# Exploring a minibinder interface on a DUF2846 protein

The target is a DUF2846 domain-containing protein from Psychrosphaera.

Target sequence: MKFLKPILLTLSLGLVTACGTVINTTSQAEEAAYLVVKGNLVNKTYSINKNAPVAFPESEMNVVRVQVPLGNVLFKVYEADKVILNRTLFLSNKDNREISLP

Starting binder: SAIYLLFEIAKMSDSEIKKEAKEMGEIVIDNADELFNFIEKSGLSDSDKKEIFYALERIQDYAEKGDDAKIANEFIKIKKILNQ

The predicted pose of the binder on its target:
Amino acid sequence: MKFLKPILLTLSLGLVTACGTVINTTSQAEEAAYLVVKGNLVNKTYSINKNAPVAFPESEMNVVRVQVPLGNVLFKVYEADKVILNRTLFLSNKDNREISLP
Amino acid sequence: SAIYLLFEIAKMSDSEIKKEAKEMGEIVIDNADELFNFIEKSGLSDSDKKEIFYALERIQDYAEKGDDAKIANEFIKIKKILNQ
């Protein structure tokens, strides 16, 4: 097969072992971004990055706004312990990114 | 490592990208966090990084929907940024 599959395996050997730099500067302004999640939220939970899944806020209109951190964000939605949505996004300050549930 | 996908896209013709779009889209879905981290740490301008992030976001959506033509179009955009 072409390089795509076997080469991806060999590239995993190039993982960087250096620890990342820890930035201890606290953001002074409350910088935040938001996901605007649309769809049937009943019996669903979500997670941000490596945090535990939590229930969506209550919504009467199948739309909720979820605060998320800036930068690269891994967003997952679960139904009956099954991941039904999995997205990595890049969020800038005050972004309101729309996400539609399947 | 999914990072090799970016190097290969830069060398592929648009026709090759269209042919491989489905498989490459699956790689993006499975490895999006690694790809985003690599782009973030790259030497690209903030504007170019943002355009690539948005293209990768759309690829994730199109790959779930099975829209291979749209997947290919997004990879072609990424290729152009990488080769500018």
């Amino acid at each position: 097969m072409k390089f795509l599959k076997p080469i991806l395996l060999t590239l995993s050997l190039g993982l960087v072992t250096a620890c990342g730099t820890v930035i201890n500067t606290t953001s002074q302004a409350e910088e935040a971004a938001y996901l605007v999640v649309k769809g049937n939220l009943v019996n669903k939970t979500y997670s941000i990055n490596k945090n535990a899944p939590v229930a969506f806020p209550e919504s009467e209109m199948n739309v909720v706004r979820v605060q998320v951190p800036l930068g690269n964000v891994l967003f997952k939605v679960y139904e009956a312990d099954k991941v039904i949505l999995n997205r990595t996004l890049f969020l800038s300050n005050k972004d309101n990114r729309e996400i539609s549930l399947p | 490592s999914a990072i090799y996908l970016l190097f290969e896209i830069a060398k592929m013709s648009d026709s090759e990208i269209k042919k491989e779009a489905k498989e490459m889209g699956e790689i993006v879905i499975d490895n999006a966090d690694e790809l985003f981290n690599f782009i973030e740490k790259s030497g690209l301008s903030d504007s170019d990084k943002k355009e690539i992030f948005y293209a990768l976001e759309r690829i994730q959506d199109y790959a779930e929907k099975g829209d291979d033509a749209k997947i290919a179009n997004e990879f072609i955009k990424i290729k152009k940024i990488l080769n500018q």

Every structure and binding effect described here is a computer prediction, not a measurement.

## Binder helices against the target's strands

How does E57L affect the modelled bound state? In the starting design, our first reference, Glu57 on helix 3 packs against the target's Leu89, hydrogen bonds to the Phe90 backbone and forms a salt bridge with Arg97. The substitution is predicted to destabilise the complex, so the reference stays. The variant has no reliable pose, but leucine can supply neither polar interaction, which probably explains the loss.

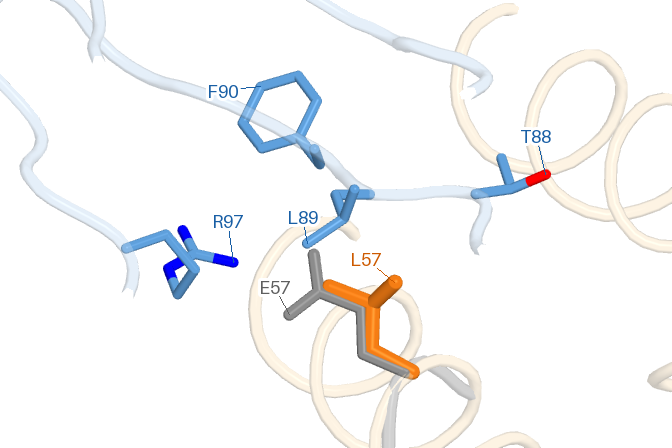
E57L laid onto the reference pose near Thr88, Leu89, Phe90 and Arg97, with the old side chain gray, the new one orange and target residues blue. These views use one predicted model apiece and draw its polar contacts as dashes; the text counts only contacts that most of the models share.

What is the expected outcome of D33P, on helix 2, where Asp33 only grazes the target's Thr88? Predicted binding improves greatly, and this becomes the reference. Pro33 packs against the target's Leu74, while binder Ala32 settles onto Thr88 and binder Glu40 gains a hydrogen bond to Asn72. Proline often disrupts helices, but here its rigid, nonpolar ring may shape the backbone to suit the target.

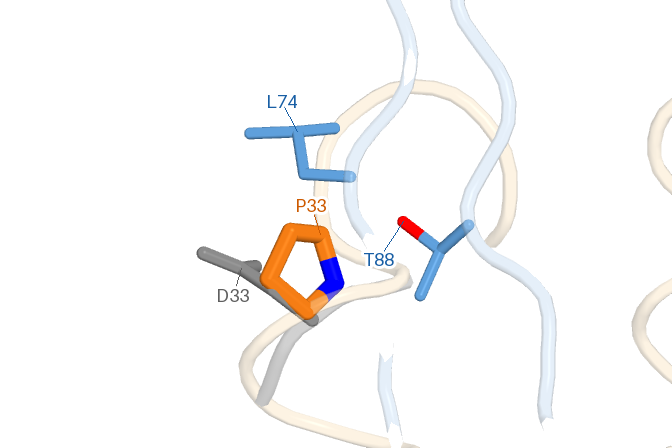
D33P beside the target's Leu74 and Thr88.

Would swapping the reference for the Y54R variant improve our hit? Tyr54, on helix 3, makes only glancing contact with the target's Phe90 and Arg97. Yes, the prediction is an improvement, and Arg54 is carried forward. The pose shifts and the new side chain packs against Arg97. Both are positive, but flat guanidinium groups can stack, which may outweigh the repulsion.

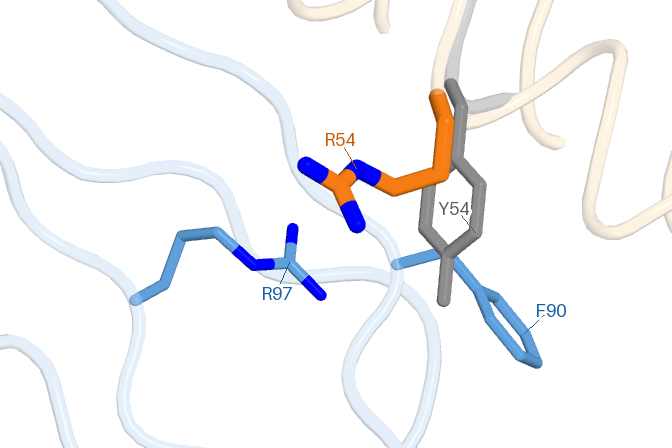
Y54R near the target's Phe90 and Arg97.

## The Phe90 patch and a binder loop

Is binding impaired by F36V together with F53R? Phe36 on helix 2 lies against the target's Thr88, Leu89 and Phe90, and Phe53 on helix 3 also meets Phe90. Yes, predicted binding is severely impaired, and the pair is dropped. No trustworthy pose emerges. Shrinking one aromatic side chain and giving the other position a charge probably breaks up a hydrophobic cluster, though their separate costs are unknown.

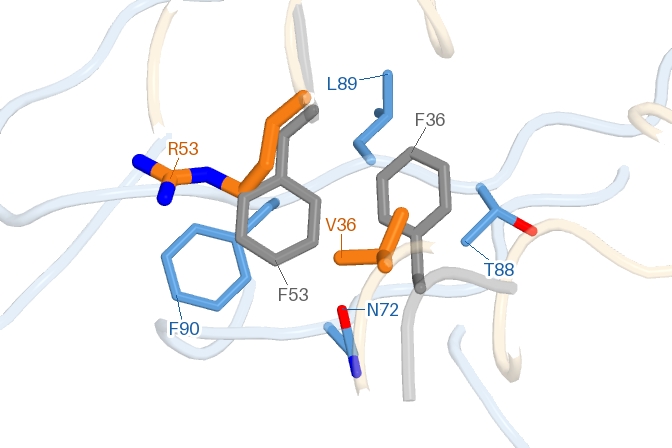
F36V and F53R with the target's Asn72, Thr88, Leu89 and Phe90.

What is the verdict on F53L with E57V? Phe53 rests on the target's Phe90, while Glu57 engages Leu89, the Phe90 backbone and Arg97. The pair is predicted to be highly detrimental and is not kept. Again the binder cannot be placed with confidence. Valine lacks glutamate's polar interactions, as leucine did, but losing the ring at 53 may also contribute.

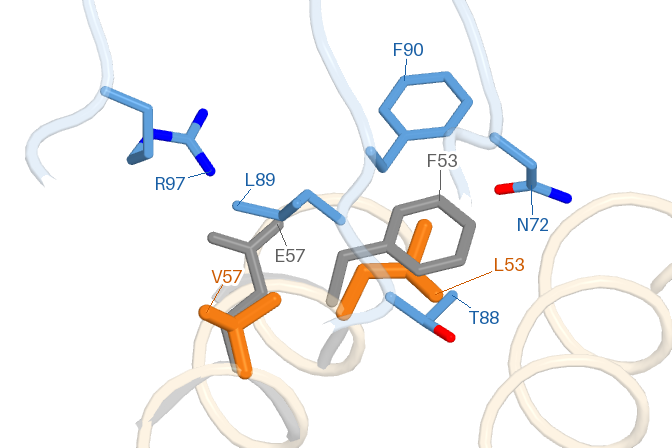
F53L and E57V laid onto the reference pose, facing the target's Asn72, Thr88, Leu89, Phe90 and Arg97.

How would you characterise the impact of S42T, at a loop serine with no lasting target contact? The modelled bound state is about as stable as before, so Ser42 stays. Thr42 does not engage the target either. As the pose shifts, binder Lys50 gains a hydrogen bond to Ser92 and binder Glu40 loses its packing against Phe90, changes that may roughly cancel.

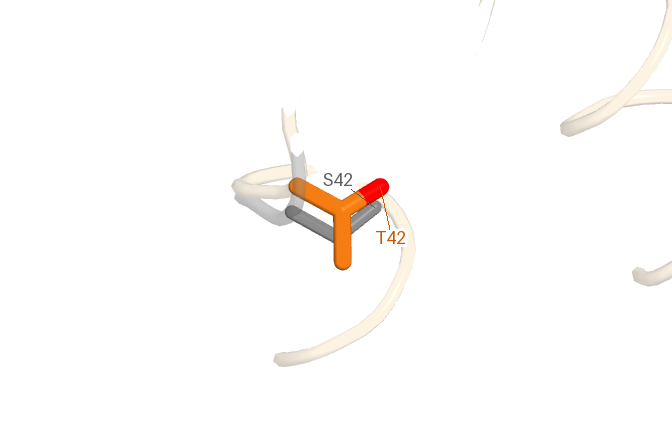
S42T, with no target residue close enough to show.

## Helix 3 opposite Arg97 and Arg87

What should we expect from R54K, which replaces the arginine packed against the target's Arg97? Binding is probably diminished in the prediction, and arginine remains. Lys54 holds no steady contact with the target. Since the charge is unchanged, the advantage of arginine seems to lie in its reach and flat end group.

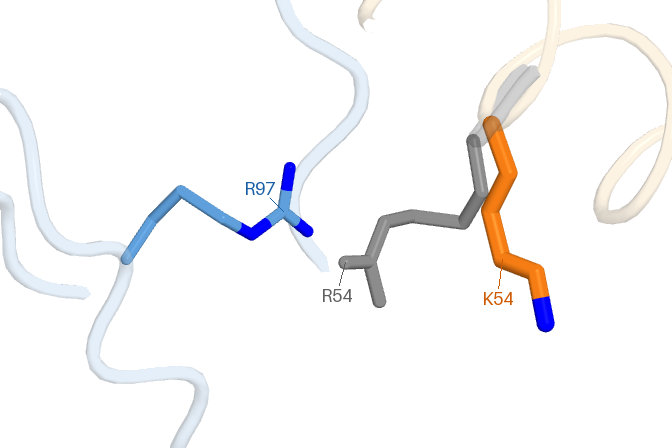
R54K opposite the target's Arg97.

Would a variant carrying R54A and Q60E make a better hit? Arg54 leans on the target's Arg97, and Gln60 packs against Arg87 while hydrogen bonding to the Thr88 backbone. No, it is a major predicted setback, and neither substitution is kept. Ala54 loses touch with the target, whereas Glu60 retains the hydrogen bond and packs against Arg87 and Thr88. The lost Arg97 contact is a plausible cause, but the added negative charge could matter too.

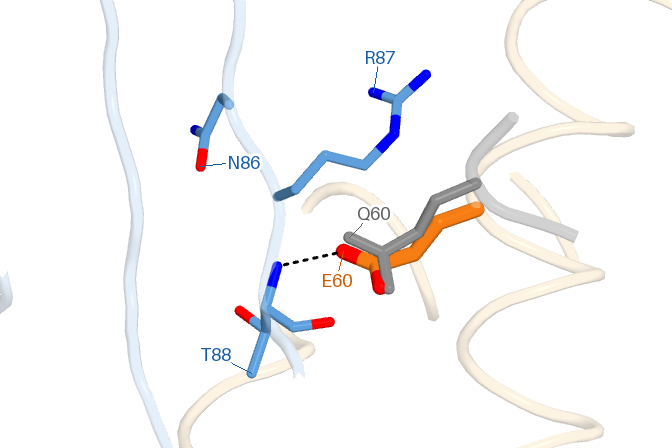
Q60E beside the target's Asn86, Arg87 and Thr88.

Does E57Y impair binding? It replaces the glutamate that links the target's Leu89, Phe90 backbone and Arg97. Yes, the predicted damage is large, so Glu57 stays. The model finds no convincing pose. Tyrosine can hydrogen bond, but it is uncharged and probably too bulky for this spot.

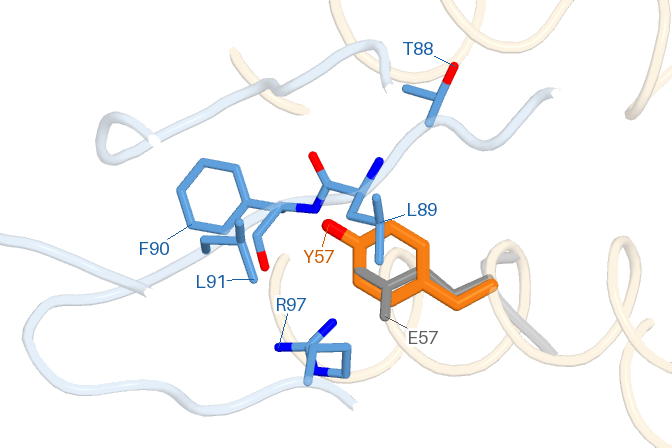
E57Y laid onto the reference pose among the target's Thr88, Leu89, Phe90, Leu91 and Arg97.

And the verdict on D61E, where Asp61 forms a salt bridge with the target's Arg87? The predicted effect is neutral, and the reference is unchanged. The pose shifts and the longer Glu61 only brushes Arg87. This salt bridge appears dispensable, perhaps because binder Glu64 also pairs with that arginine.

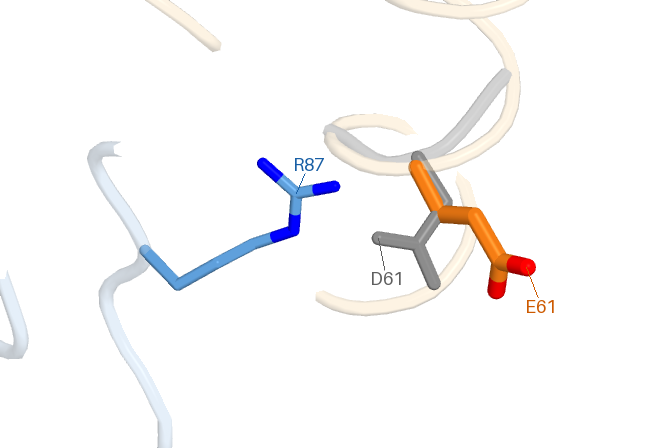
D61E near the target's Arg87.

What does E57Q do to the bound state? Glu57 contacts the target's Leu89 and Phe90 backbone and pairs its charge with Arg97. The modelled complex is strongly destabilised, and the substitution is rejected. Gln57 keeps the packing and hydrogen bond and also lies against Phe90, but the salt bridge is gone.

In the shifted pose, binder Asp61 pairs with Arg97 and Lys50 reaches Phe90, while Ala32 leaves Thr88 and Phe36 leaves Leu89 and Phe90. Glutamine has nearly the shape of glutamate, so the charge at 57 probably holds the binder in register.

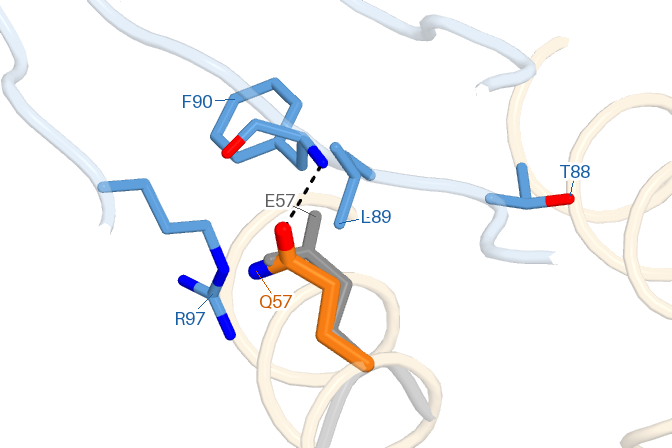
E57Q with the target's Thr88, Leu89, Phe90 and Arg97, the old binder laid onto the new pose.

What outcome is expected for E64N, given Glu64's salt bridge with the target's Arg87? Predicted binding is weaker, so the reference stands. The pose moves, leaving Asn64 barely in contact with Arg87. A short, neutral amide is likely a poor replacement for an acid facing arginine.

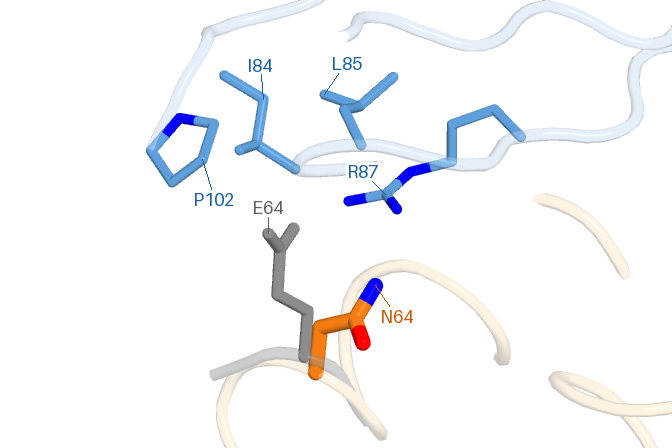
E64N near the target's Ile84, Leu85, Arg87 and Pro102.

## Helix 2 and the contacts around Thr88 and Phe90

Would F36D improve on the reference, whose Phe36 covers the target's Thr88, Leu89 and Phe90? No, the prediction is a severe setback, and Phe36 is retained. The variant has no dependable pose. Aspartate removes a broad nonpolar surface and would put a charge against a largely hydrophobic patch, both likely to be costly.

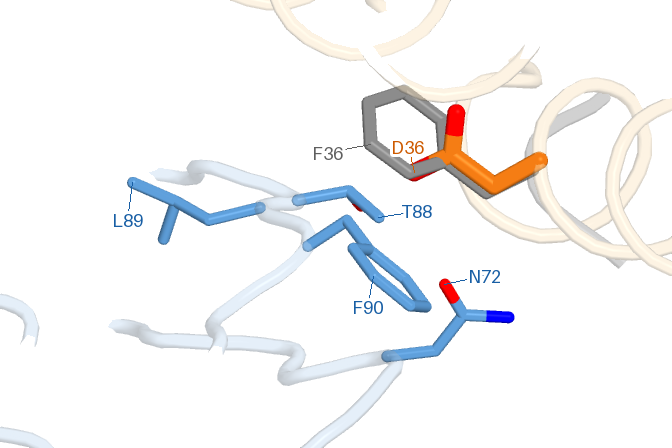
F36D laid onto the reference pose by the target's Asn72, Thr88, Leu89 and Phe90.

Is binding hurt by E23A, at a helix 2 glutamate with no steady target contact? No, predicted binding is preserved, though without a gain the reference stays. Ala23 likewise makes no lasting contact. Binder Glu40 stops packing against Phe90, as it did with S42T, suggesting that this contact contributes little.

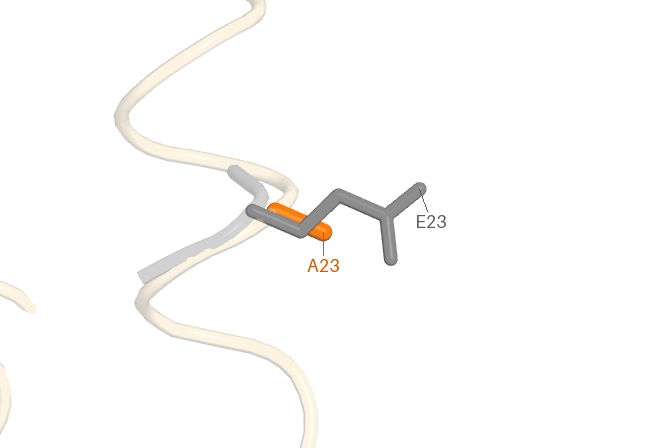
E23A, with no target residue near enough to draw.

What is the verdict on F53L with R54Y? These helix 3 neighbours pack against the target's Phe90 and Arg97, respectively. Together the substitutions are predicted to be very detrimental, and both are discarded. In the shifted pose Leu53 and Tyr54 both sit on Phe90, while binder Ala32 and Glu40 lose their packing against Thr88 and Phe90. Restoring tyrosine gives up the close contact with Arg97, and the smaller leucine may add to the cost.

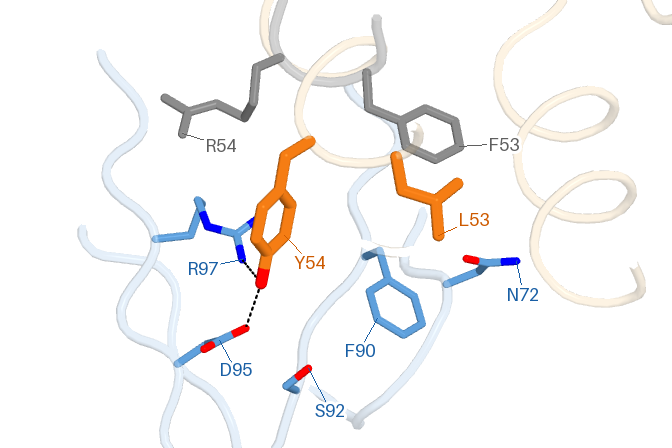
F53L and R54Y with the target's Asn72, Phe90, Ser92, Asp95 and Arg97.

How does the bound state respond to Q60N? Gln60 lies along the target's Arg87 and hydrogen bonds to the Thr88 backbone. The predicted complex is greatly destabilised, so glutamine stays. Asn60, one carbon shorter, only skims Asn86 and Arg87 and apparently cannot reach that backbone.

The pose shifts, and binder Arg54 leaves Arg97 for a hydrogen bond to the Phe90 backbone and a salt bridge with the target's Asp95. Ala32 and Glu40 also lose their packing, and the new contacts evidently do not compensate.

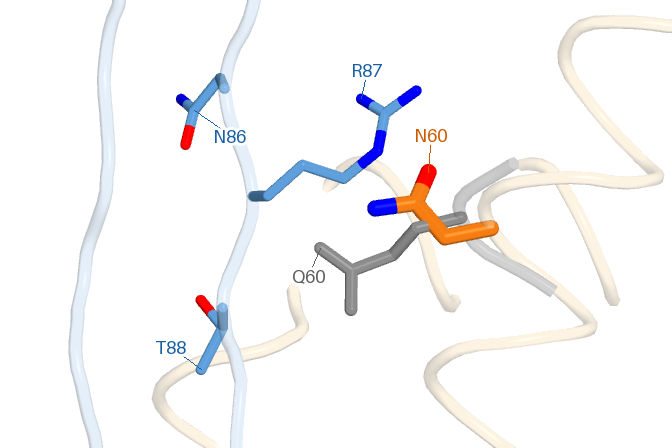
Q60N facing the target's Asn86, Arg87 and Thr88.

What is the likely outcome of A32M, where helix 2's small Ala32 packs against the target's Thr88? Predicted binding falls sharply, and alanine is kept. Met32 still touches Thr88, as Pro33 now does, but the pose moves and binder Glu40 loses its hydrogen bond to Asn72. The larger side chain may lever the helix out of position.

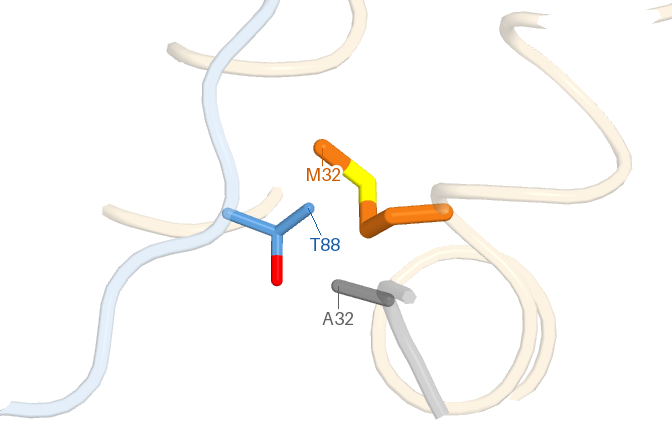
A32M against the target's Thr88.

## The Arg87 and Leu74 contacts

Would adopting D61E and E64D together improve our hit? Asp61 and Glu64 each form a salt bridge with the target's Arg87. Yes, an improvement is predicted, and the pair enters the reference. The pose shifts, with Asp64 keeping a salt bridge and Glu61 only grazing Arg87. D61E alone was neutral, so the shorter acid at 64 seems to matter, either by itself or in partnership with Glu61. The contacts do not reveal why.

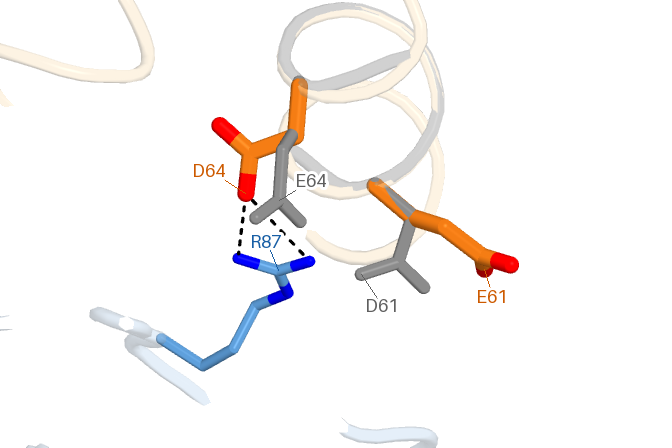
D61E and E64D by the target's Arg87, with the old binder laid onto the new pose.

Does P33N impair binding? In the current reference, Pro33 only lightly touches the target's Leu74 and Thr88. Yes, the predicted loss is large, and proline stays. The pose shifts, and Asn33 just brushes Asn72 and Thr88. With so little direct contact at stake, proline's advantage over both asparagine and aspartate probably comes from constraining the backbone.

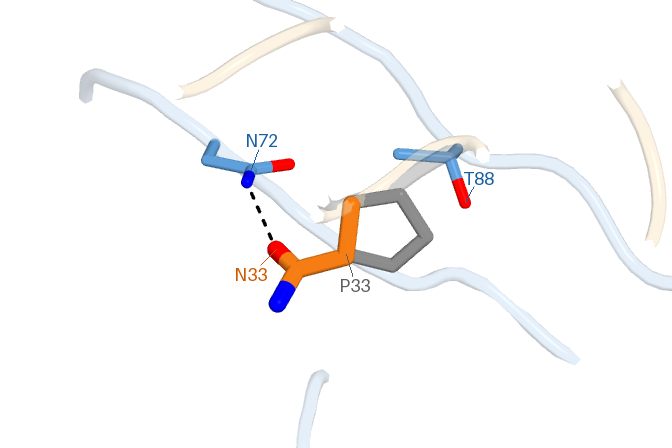
P33N near the target's Asn72 and Thr88, with the old binder laid onto the new pose.

## What this target wants from a binder

The best design carries D33P, Y54R, D61E and E64D. It has a confidently modelled interface and is predicted to bind far better than the starting design.

Final binder: SAIYLLFEIAKMSDSEIKKEAKEMGEIVIDNAPELFNFIEKSGLSDSDKKEIFRALERIQEYADKGDDAKIANEFIKIKKILNQ

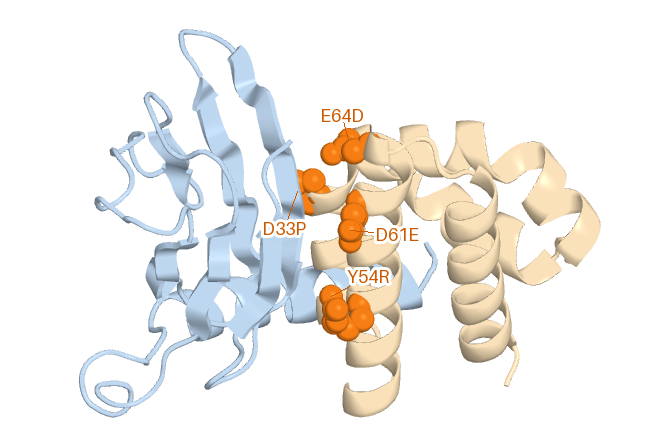
The final complex, with the target pale blue, the binder pale orange and side chains that differ from the start as orange spheres.

The predictions favor a binder that covers the target strand from Arg87 to Phe90 with both hydrophobic packing and backbone hydrogen bonds. Binder Phe36 and Phe53 supply aromatic surfaces around Phe90, although Phe53 was only changed alongside other residues. Glu57 bonds to the Phe90 backbone and pairs with Arg97, and every replacement tried there scored worse, even glutamine. Position 60 appears to need glutamine's length to reach the Thr88 backbone.

Around that core, the models prefer a small alanine at 32, proline at 33 and arginine at 54, with Glu40 bonding to the target's Asn72. They also favor an acid at 64 facing Arg87, best as Asp64 alongside Glu61. Positions 23 and 42 tolerated the substitutions tried.

The predictions argue against removing the charge at 57 or 64, putting an acid at 36, adding bulk at 32, shortening the side chain at 60, or treating lysine as a stand-in for Arg54.